A histidine, flanked along its helix by an isoleucine and a methionine, marked the site on the target, a viral A-type inclusion protein from Leeuwenhoekiella. The binder was a three-helix miniprotein of 87 residues. Every structure and binding outcome described here was predicted, and none came from a measurement.

Target sequence: MNIFNKCLVVFACITLSASMSSCDANAALRDQYNTLFTEVIAIHDEIMPEMGKLTELQEQLQAQDSMTPAQQEILDKLKETDRSMMSWMHDFTDTYVKDRTPVAKMTAAELKENIEGLETELDEVKELRDFTNESIALAQKNLN

Starting binder: SFKGMSEPKIKLVLANAMFKAIITIHQLAQQANASNPEERKVLAKESDEIVAEAKRILKAAREYGADKQLADLLEQLLDEYDELRAQ

The two are predicted to dock like this:
């Protein structure tokens, strides 16, 4: 067997190995996708009990015979928090839940696009959490 | 039923049902690739229970006439679950 035939065999093995490694790359991207999705959901799950407090504070403010201008601003902020939560759930559902290609069937390009989107969602859900906590704290301070 | 609940409380009940449905749809979408069939079976059973409760909440919301937009969104999620479950 001459030197050209040996080179051809080595070339074929390298090419085959590269192809198999390329197929495995999507497993890492799927893991990254699922980790981000789970983290976004976990932060939102932290907010849900706080929404119970927010609901109680709205009821306390609205049960008064009258409200000061400062109390009206606090009530408006609590209502804005409610609207922000509903808007986020609507947008998240439309983007990442309804009519989705199963993660196992996503291409690398689809996975990378969704990973970037989920990184943005993570920042947004953290901002929602902070806004919720601030609104509750302001209302609690006023009603105490 | 939602009788006697405040508007913010009704929204909270619906939002919680939607959130649980979102989690369950994501988990079901992953089970087709699970390597452990017993884990898939347990996950599917837990998911069916969560969705059954969400369907009861949706029915109550429709009968009460609560928050049409949120109820419509919950219905879309539950339809998505049924499609994934049927695969």

The binder's first helix laid Phe19 against that histidine, His44, and against the target's Ile41, Asp45 and Met48. Its third helix ran past the target's His90, Thr93 and Lys98. Each mutant was compared with the parent, the best design up to that point.

With K9E in the binder's first helix, the complex was predicted to be less stable. Lys9 had only grazed the target's Thr55 and Glu59, and the mutant found no reliable binding position. A carboxylate near Glu59 was probably repelled.

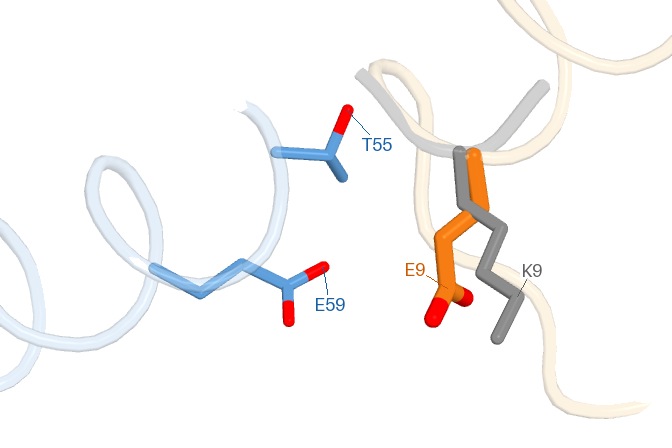
K9E overlaid on the parent's pose near Thr55 and Glu59, with the old side chain gray, the new one orange and target residues blue. In every panel, a dashed line is a polar contact in that particular model; a bond that most other predictions lack is treated as absent in the text.

The predicted effect of N16F with I23W, both in the first helix, was to reduce binding sharply. Asn16 had brushed the target's Met48 and Ile23 had rested on its Ile41, but the mutant could not be placed with confidence. Either large ring may have crowded the interface.

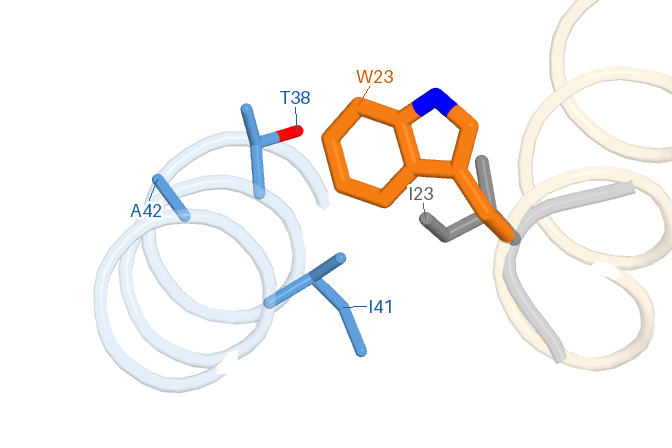
I23W beside the target's Thr38, Ile41 and Ala42.

In the modelled complex, L12M bound about as favorably as the parent. Leu12 had lain against the target's Met51, whereas methionine only skimmed Met48, Pro49 and Gly52. The binder's Ala15 took over Met51 and its Lys11 paired with Asp82, perhaps offsetting this and Ile22's lost contact with Phe92.

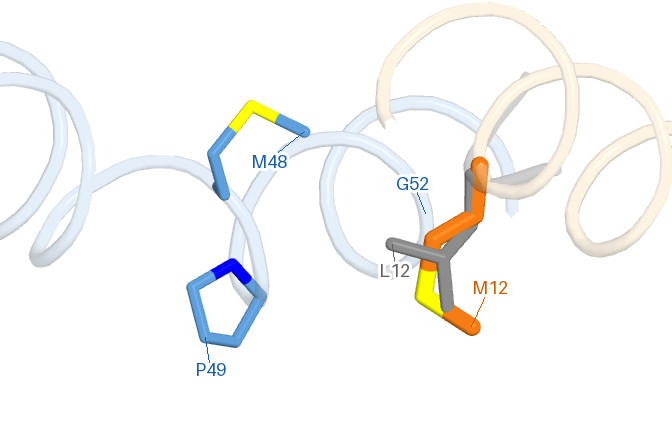
L12M near the target's Met48, Pro49 and Gly52, with the old binder overlaid on the new pose.

Once the binder acquired K9R, the complex was computed to be more stable. Where lysine had hardly reached the target, arginine packed against Thr55 and formed a salt bridge with Glu59. Together with the glutamate mutant, this suggested that the acidic patch suited a long, positive side chain. K9R was carried forward.

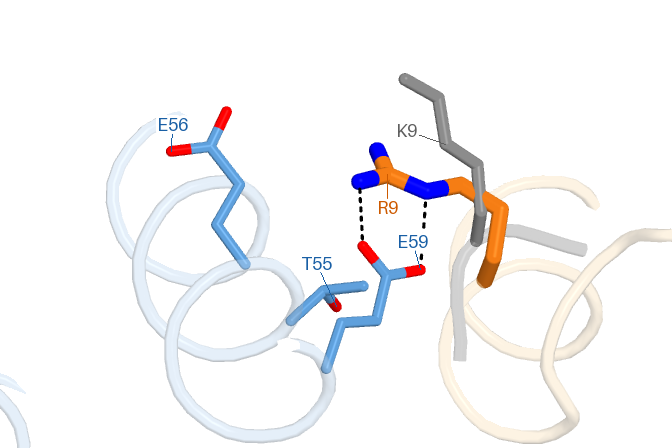
K9R with the target's Thr55, Glu56 and Glu59.

K20R did essentially nothing to predicted binding. Neither lysine nor arginine at this first-helix position held a lasting contact with the target, so the exchange that had mattered at position 9 apparently had no partner here.

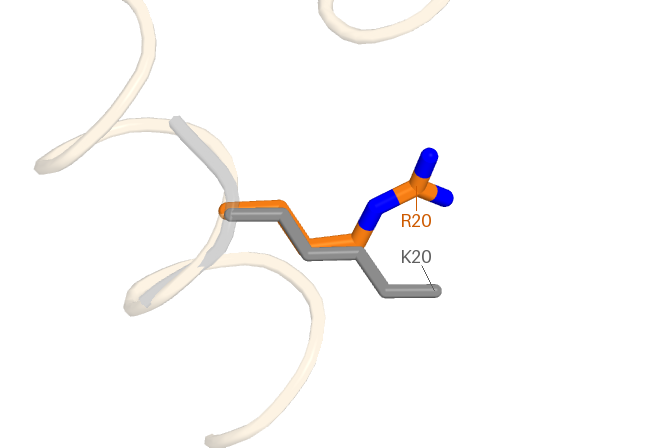
K20R, with no target residue near enough to be drawn.

The P8T mutant bound less favorably than the parent in the models. Pro8, early in the first helix, had fitted against the target's Thr55 and Gln58, and threonine kept only Thr55. The rigid ring may have supplied both packing surface and a well-defined start to the helix.

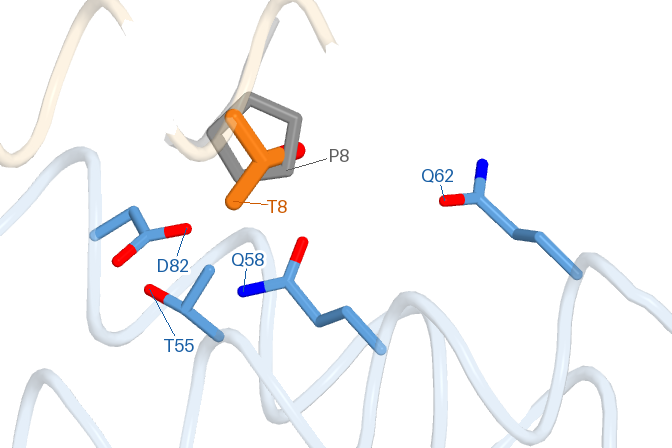
P8T among the target's Thr55, Gln58, Gln62 and Asp82.

With S6G in the leading loop and Q76F in the third helix, the predicted complex was much less stable. Glycine gave up serine's hydrogen bond to the target's Glu59, and phenylalanine could only lean on Lys98, to which glutamine had hydrogen-bonded. Either polar loss could have been responsible.

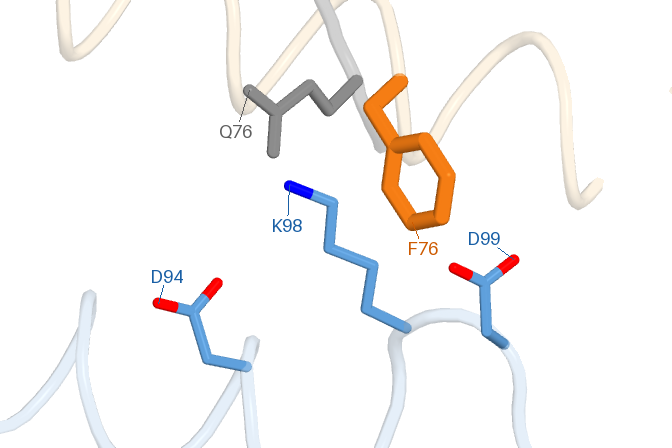
Q76F near the target's Asp94, Lys98 and Asp99.

The computed effect of A15Q on binding was negligible. In the first helix, Ala15 had sat against the target's Met86, while glutamine made glancing contacts with Asp82 and the surrounding methionines. The binder's Gln69 picked up Met86. Flexible methionine side chains presumably made room without rewarding the extra length.

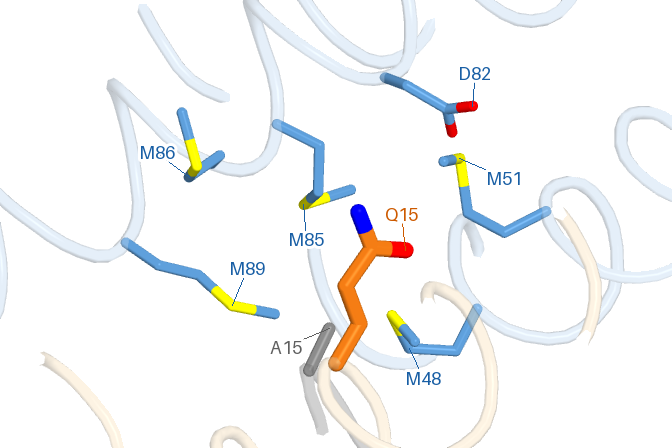
A15Q among the target's Met48, Met51, Asp82, Met85, Met86 and Met89.

In the models, the mutant combining L12Q and Q76R bound far less favorably. Gln12 abandoned the target's Met51 and scarcely met Pro49, and the binder's Arg9 lost its salt bridge. Arg76 traded the hydrogen bond to Lys98 for one to His90 and a salt bridge with Asp94, while lying near Lys98's like charge. A polar residue may have suited position 12 poorly, but neither change was tested alone.

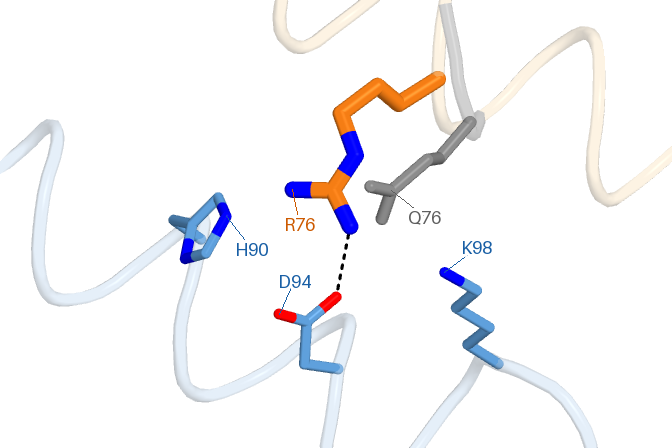
Q76R with the target's His90, Asp94 and Lys98.

Given I25L in the first helix, the complex was expected to be less stable. Both isomers packed against the target's Val97, and the only contact lost was a like-charge approach of the binder's Glu83 to Asp99. The contacts did not explain the result.

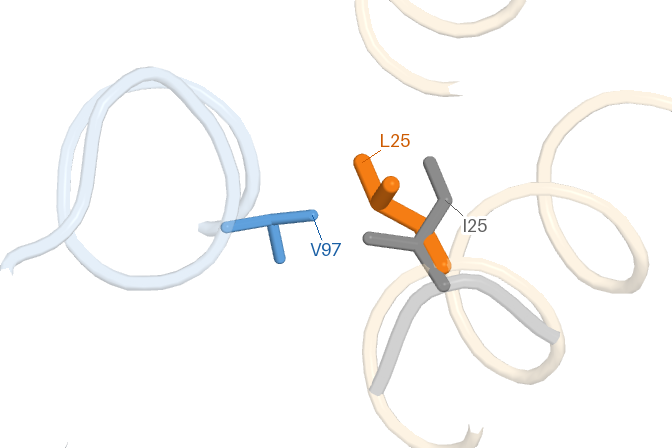
I25L against the target's Val97.

Pairing N33H with Q76R improved predicted binding greatly. Asn33, at the far end of the first helix, had only brushed the target's Ala104, whereas histidine rested on Pro102 in the target's loop. Arg76 again lay near Lys98, but this time formed its salt bridge with Asp99.

The binder also shifted. Its Phe19 gained the target's Trp88, Met89 and Phe92, while Ser6, Pro8 and Met18 lost some packing. This better-enclosed ring plausibly contributed to the gain, though credit could not be divided between the changes. Both joined K9R in the parent.

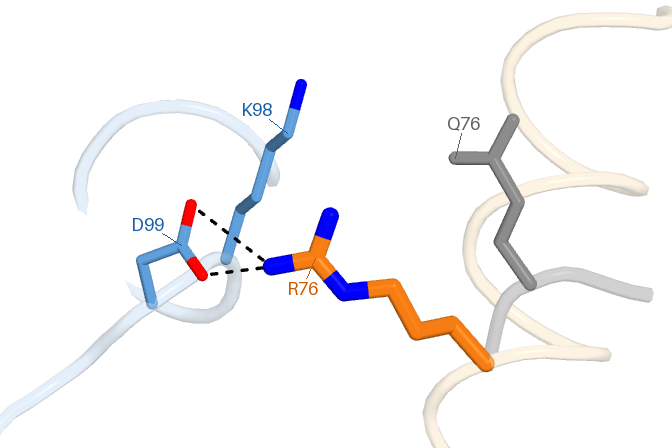
Q76R with the target's Lys98 and Asp99, the old binder overlaid on the new pose.

The mutant carrying T24E and Q31M bound far less favorably in the models. In the parent's first helix, Thr24 had packed against the target's Phe4 and Cys7, and Gln31 against Ile14. Neither replacement kept a steady contact, and the binder sat differently altogether. A charge at position 24 may have been ill suited to this nonpolar N-terminal helix of the target.

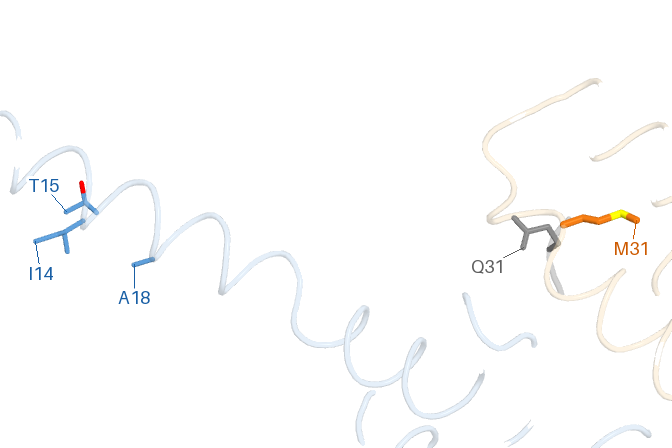
Q31M near the target's Ile14, Thr15 and Ala18.

With F19Q and H26D together, the complex was predicted to be less stable. Phe19 had filled a pocket formed by the target's Ile41, His44, Trp88, Met89, Phe92 and Thr93; glutamine hydrogen-bonded to His44 and otherwise held only Met89. Asp26 kept Val97 and paired with Arg100, but surrendered Phe37 and the hydrogen bond to Tyr96's backbone. The new polar bonds apparently did not repay the lost packing.

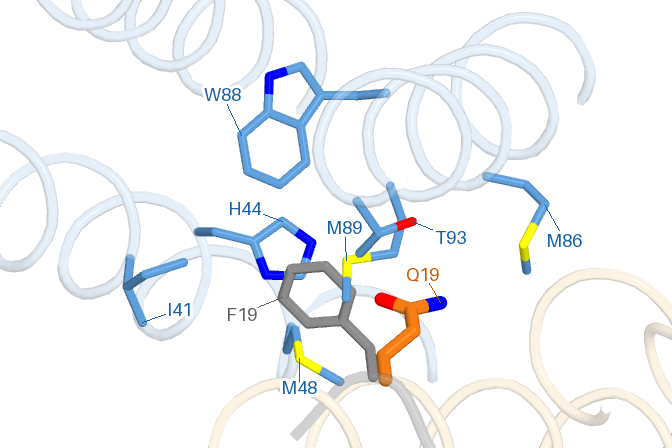
F19Q among the target's Ile41, His44, Met48, Met86, Trp88, Met89 and Thr93.

What E49R did to computed binding was to reduce it. Glu49, in the binder's second helix, had just grazed the target's Ile3, and arginine made no lasting contact. The binder's Gln27 also left Phe37, hinting at an indirect effect, but the cause remained unclear.

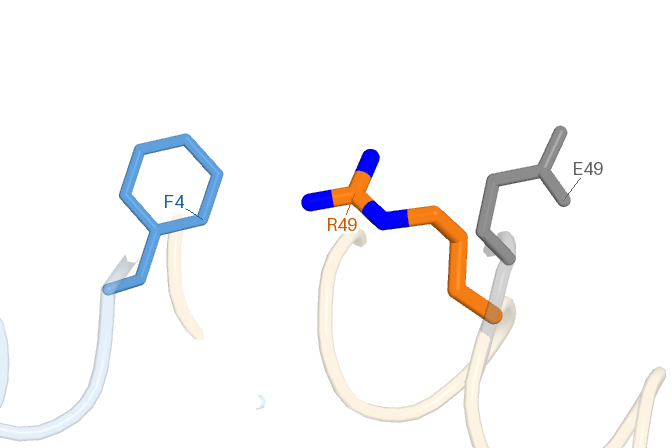
E49R near the target's Phe4, with the old binder overlaid on the new pose.

In the modelled complex, F19H with L43Y bound far less favorably than the parent. Position 43, in the second helix, had no steady target contact before or after. His19 hydrogen-bonded to the target's His44 and Asp45 and lay against Met48, leaving Trp88 and Phe92 as the binder took a different pose. A polar ring seemed a poor substitute for phenylalanine, although Tyr43 may have contributed.

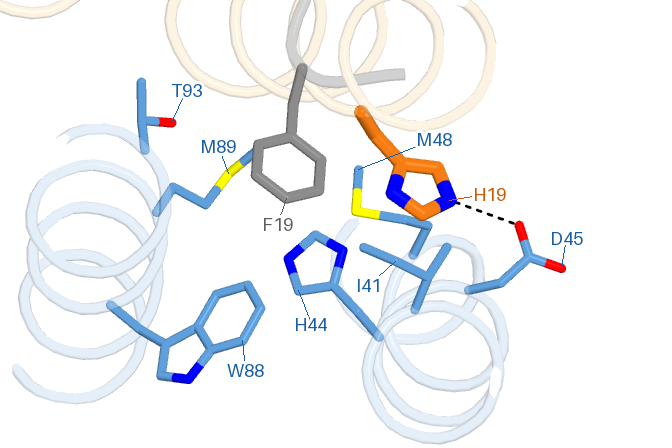
F19H among the target's Ile41, His44, Asp45, Met48, Trp88, Met89 and Thr93.

When the binder acquired Q27R, the predicted complex became much less stable. Gln27 had lain against the target's Phe11 and Phe37, and arginine held neither. The binder shifted, recovering earlier contacts at Ser6, Pro8 and Met18 while Phe19 lost Trp88, Phe92 and Thr93. This lone change suggested that a neutral side chain fitted against those phenylalanines helped keep Phe19 seated.

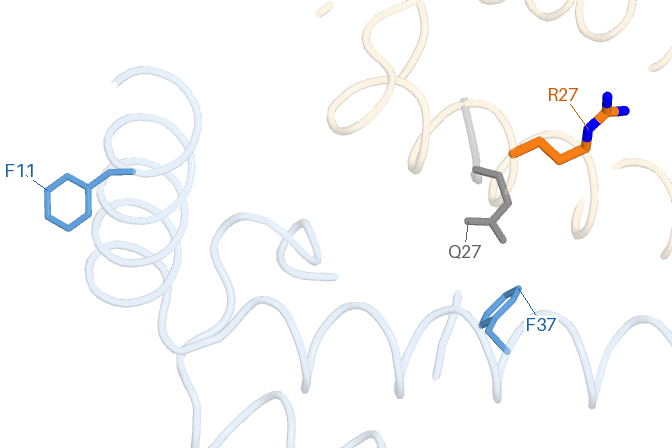
Q27R near the target's Phe11 and Phe37.

The predicted effect of Q27S with H33Y was a large loss of binding. Serine, probably too short, also lost the target's Phe11 and Phe37. Tyr33 kept Pro102 and added Ala104 and Lys105, yet the binder shifted, breaking the hydrogen bonds from its His26 to Tyr96's backbone and from its Asp67 to His90. New contacts elsewhere, including a salt bridge from Lys20 to the target's Asp45, evidently did not compensate.

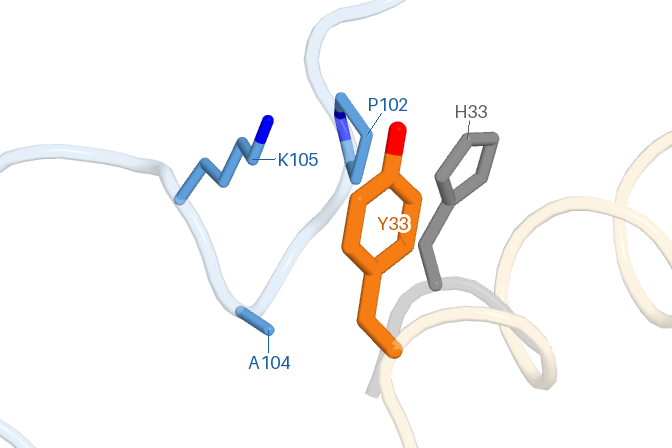
H33Y with the target's Pro102, Ala104 and Lys105.

The Q69W mutant bound far less favorably than the parent in the models. Gln69, in the third helix, had hydrogen-bonded to the target's His90 and Asp94. Tryptophan packed against Met86 and His90 but made neither bond, and Phe19 slid from Trp88, Phe92 and Thr93 toward Asp45 and Met48. Bulk at this polar edge seemed to displace the core of the interface.

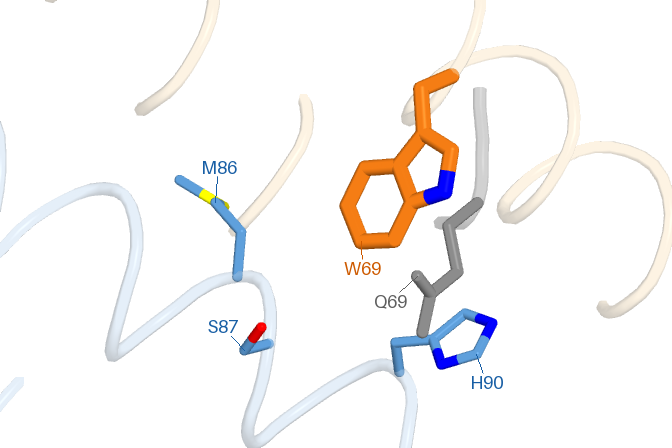
Q69W near the target's Met86, Ser87 and His90, with the old binder overlaid on the new pose.

The best design overall carried K9R, N33H and Q76R. It was predicted to bind far better than the starting binder, with a confidently modelled interface.

Final binder: SFKGMSEPRIKLVLANAMFKAIITIHQLAQQAHASNPEERKVLAKESDEIVAEAKRILKAAREYGADKQLADLLERLLDEYDELRAQ

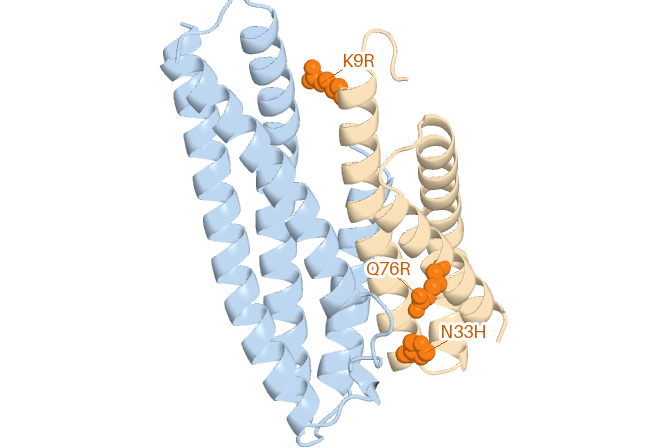
The final complex, with the target pale blue, the binder pale orange and the side chains that differ from the start as orange spheres.

The predictions favored a binder whose first helix placed a nonpolar aromatic ring, Phe19, in the target's pocket of His44, Trp88, Met89 and Phe92. Along that helix they favored proline at 8, a hydrophobic side chain at 12, isoleucine at 23 and 25, and Thr24, His26 and Gln27 against the target's surrounding nonpolar and aromatic surface. Arginine was preferred at 9, although the final model showed only its packing on Thr55 and no salt bridge.

At the margins, the models favored Gln69's hydrogen bonds to the target's His90 and Asp94, and, as a pair, His33 on Pro102 with Arg76 beside Asp99. They disfavored an acid at 9, arginine at 27 or 49, tryptophan at 69, and the combinations that made position 12 or 19 polar or put large rings at 16 and 23. New peripheral contacts did not make up for drawing Phe19 out of its pocket.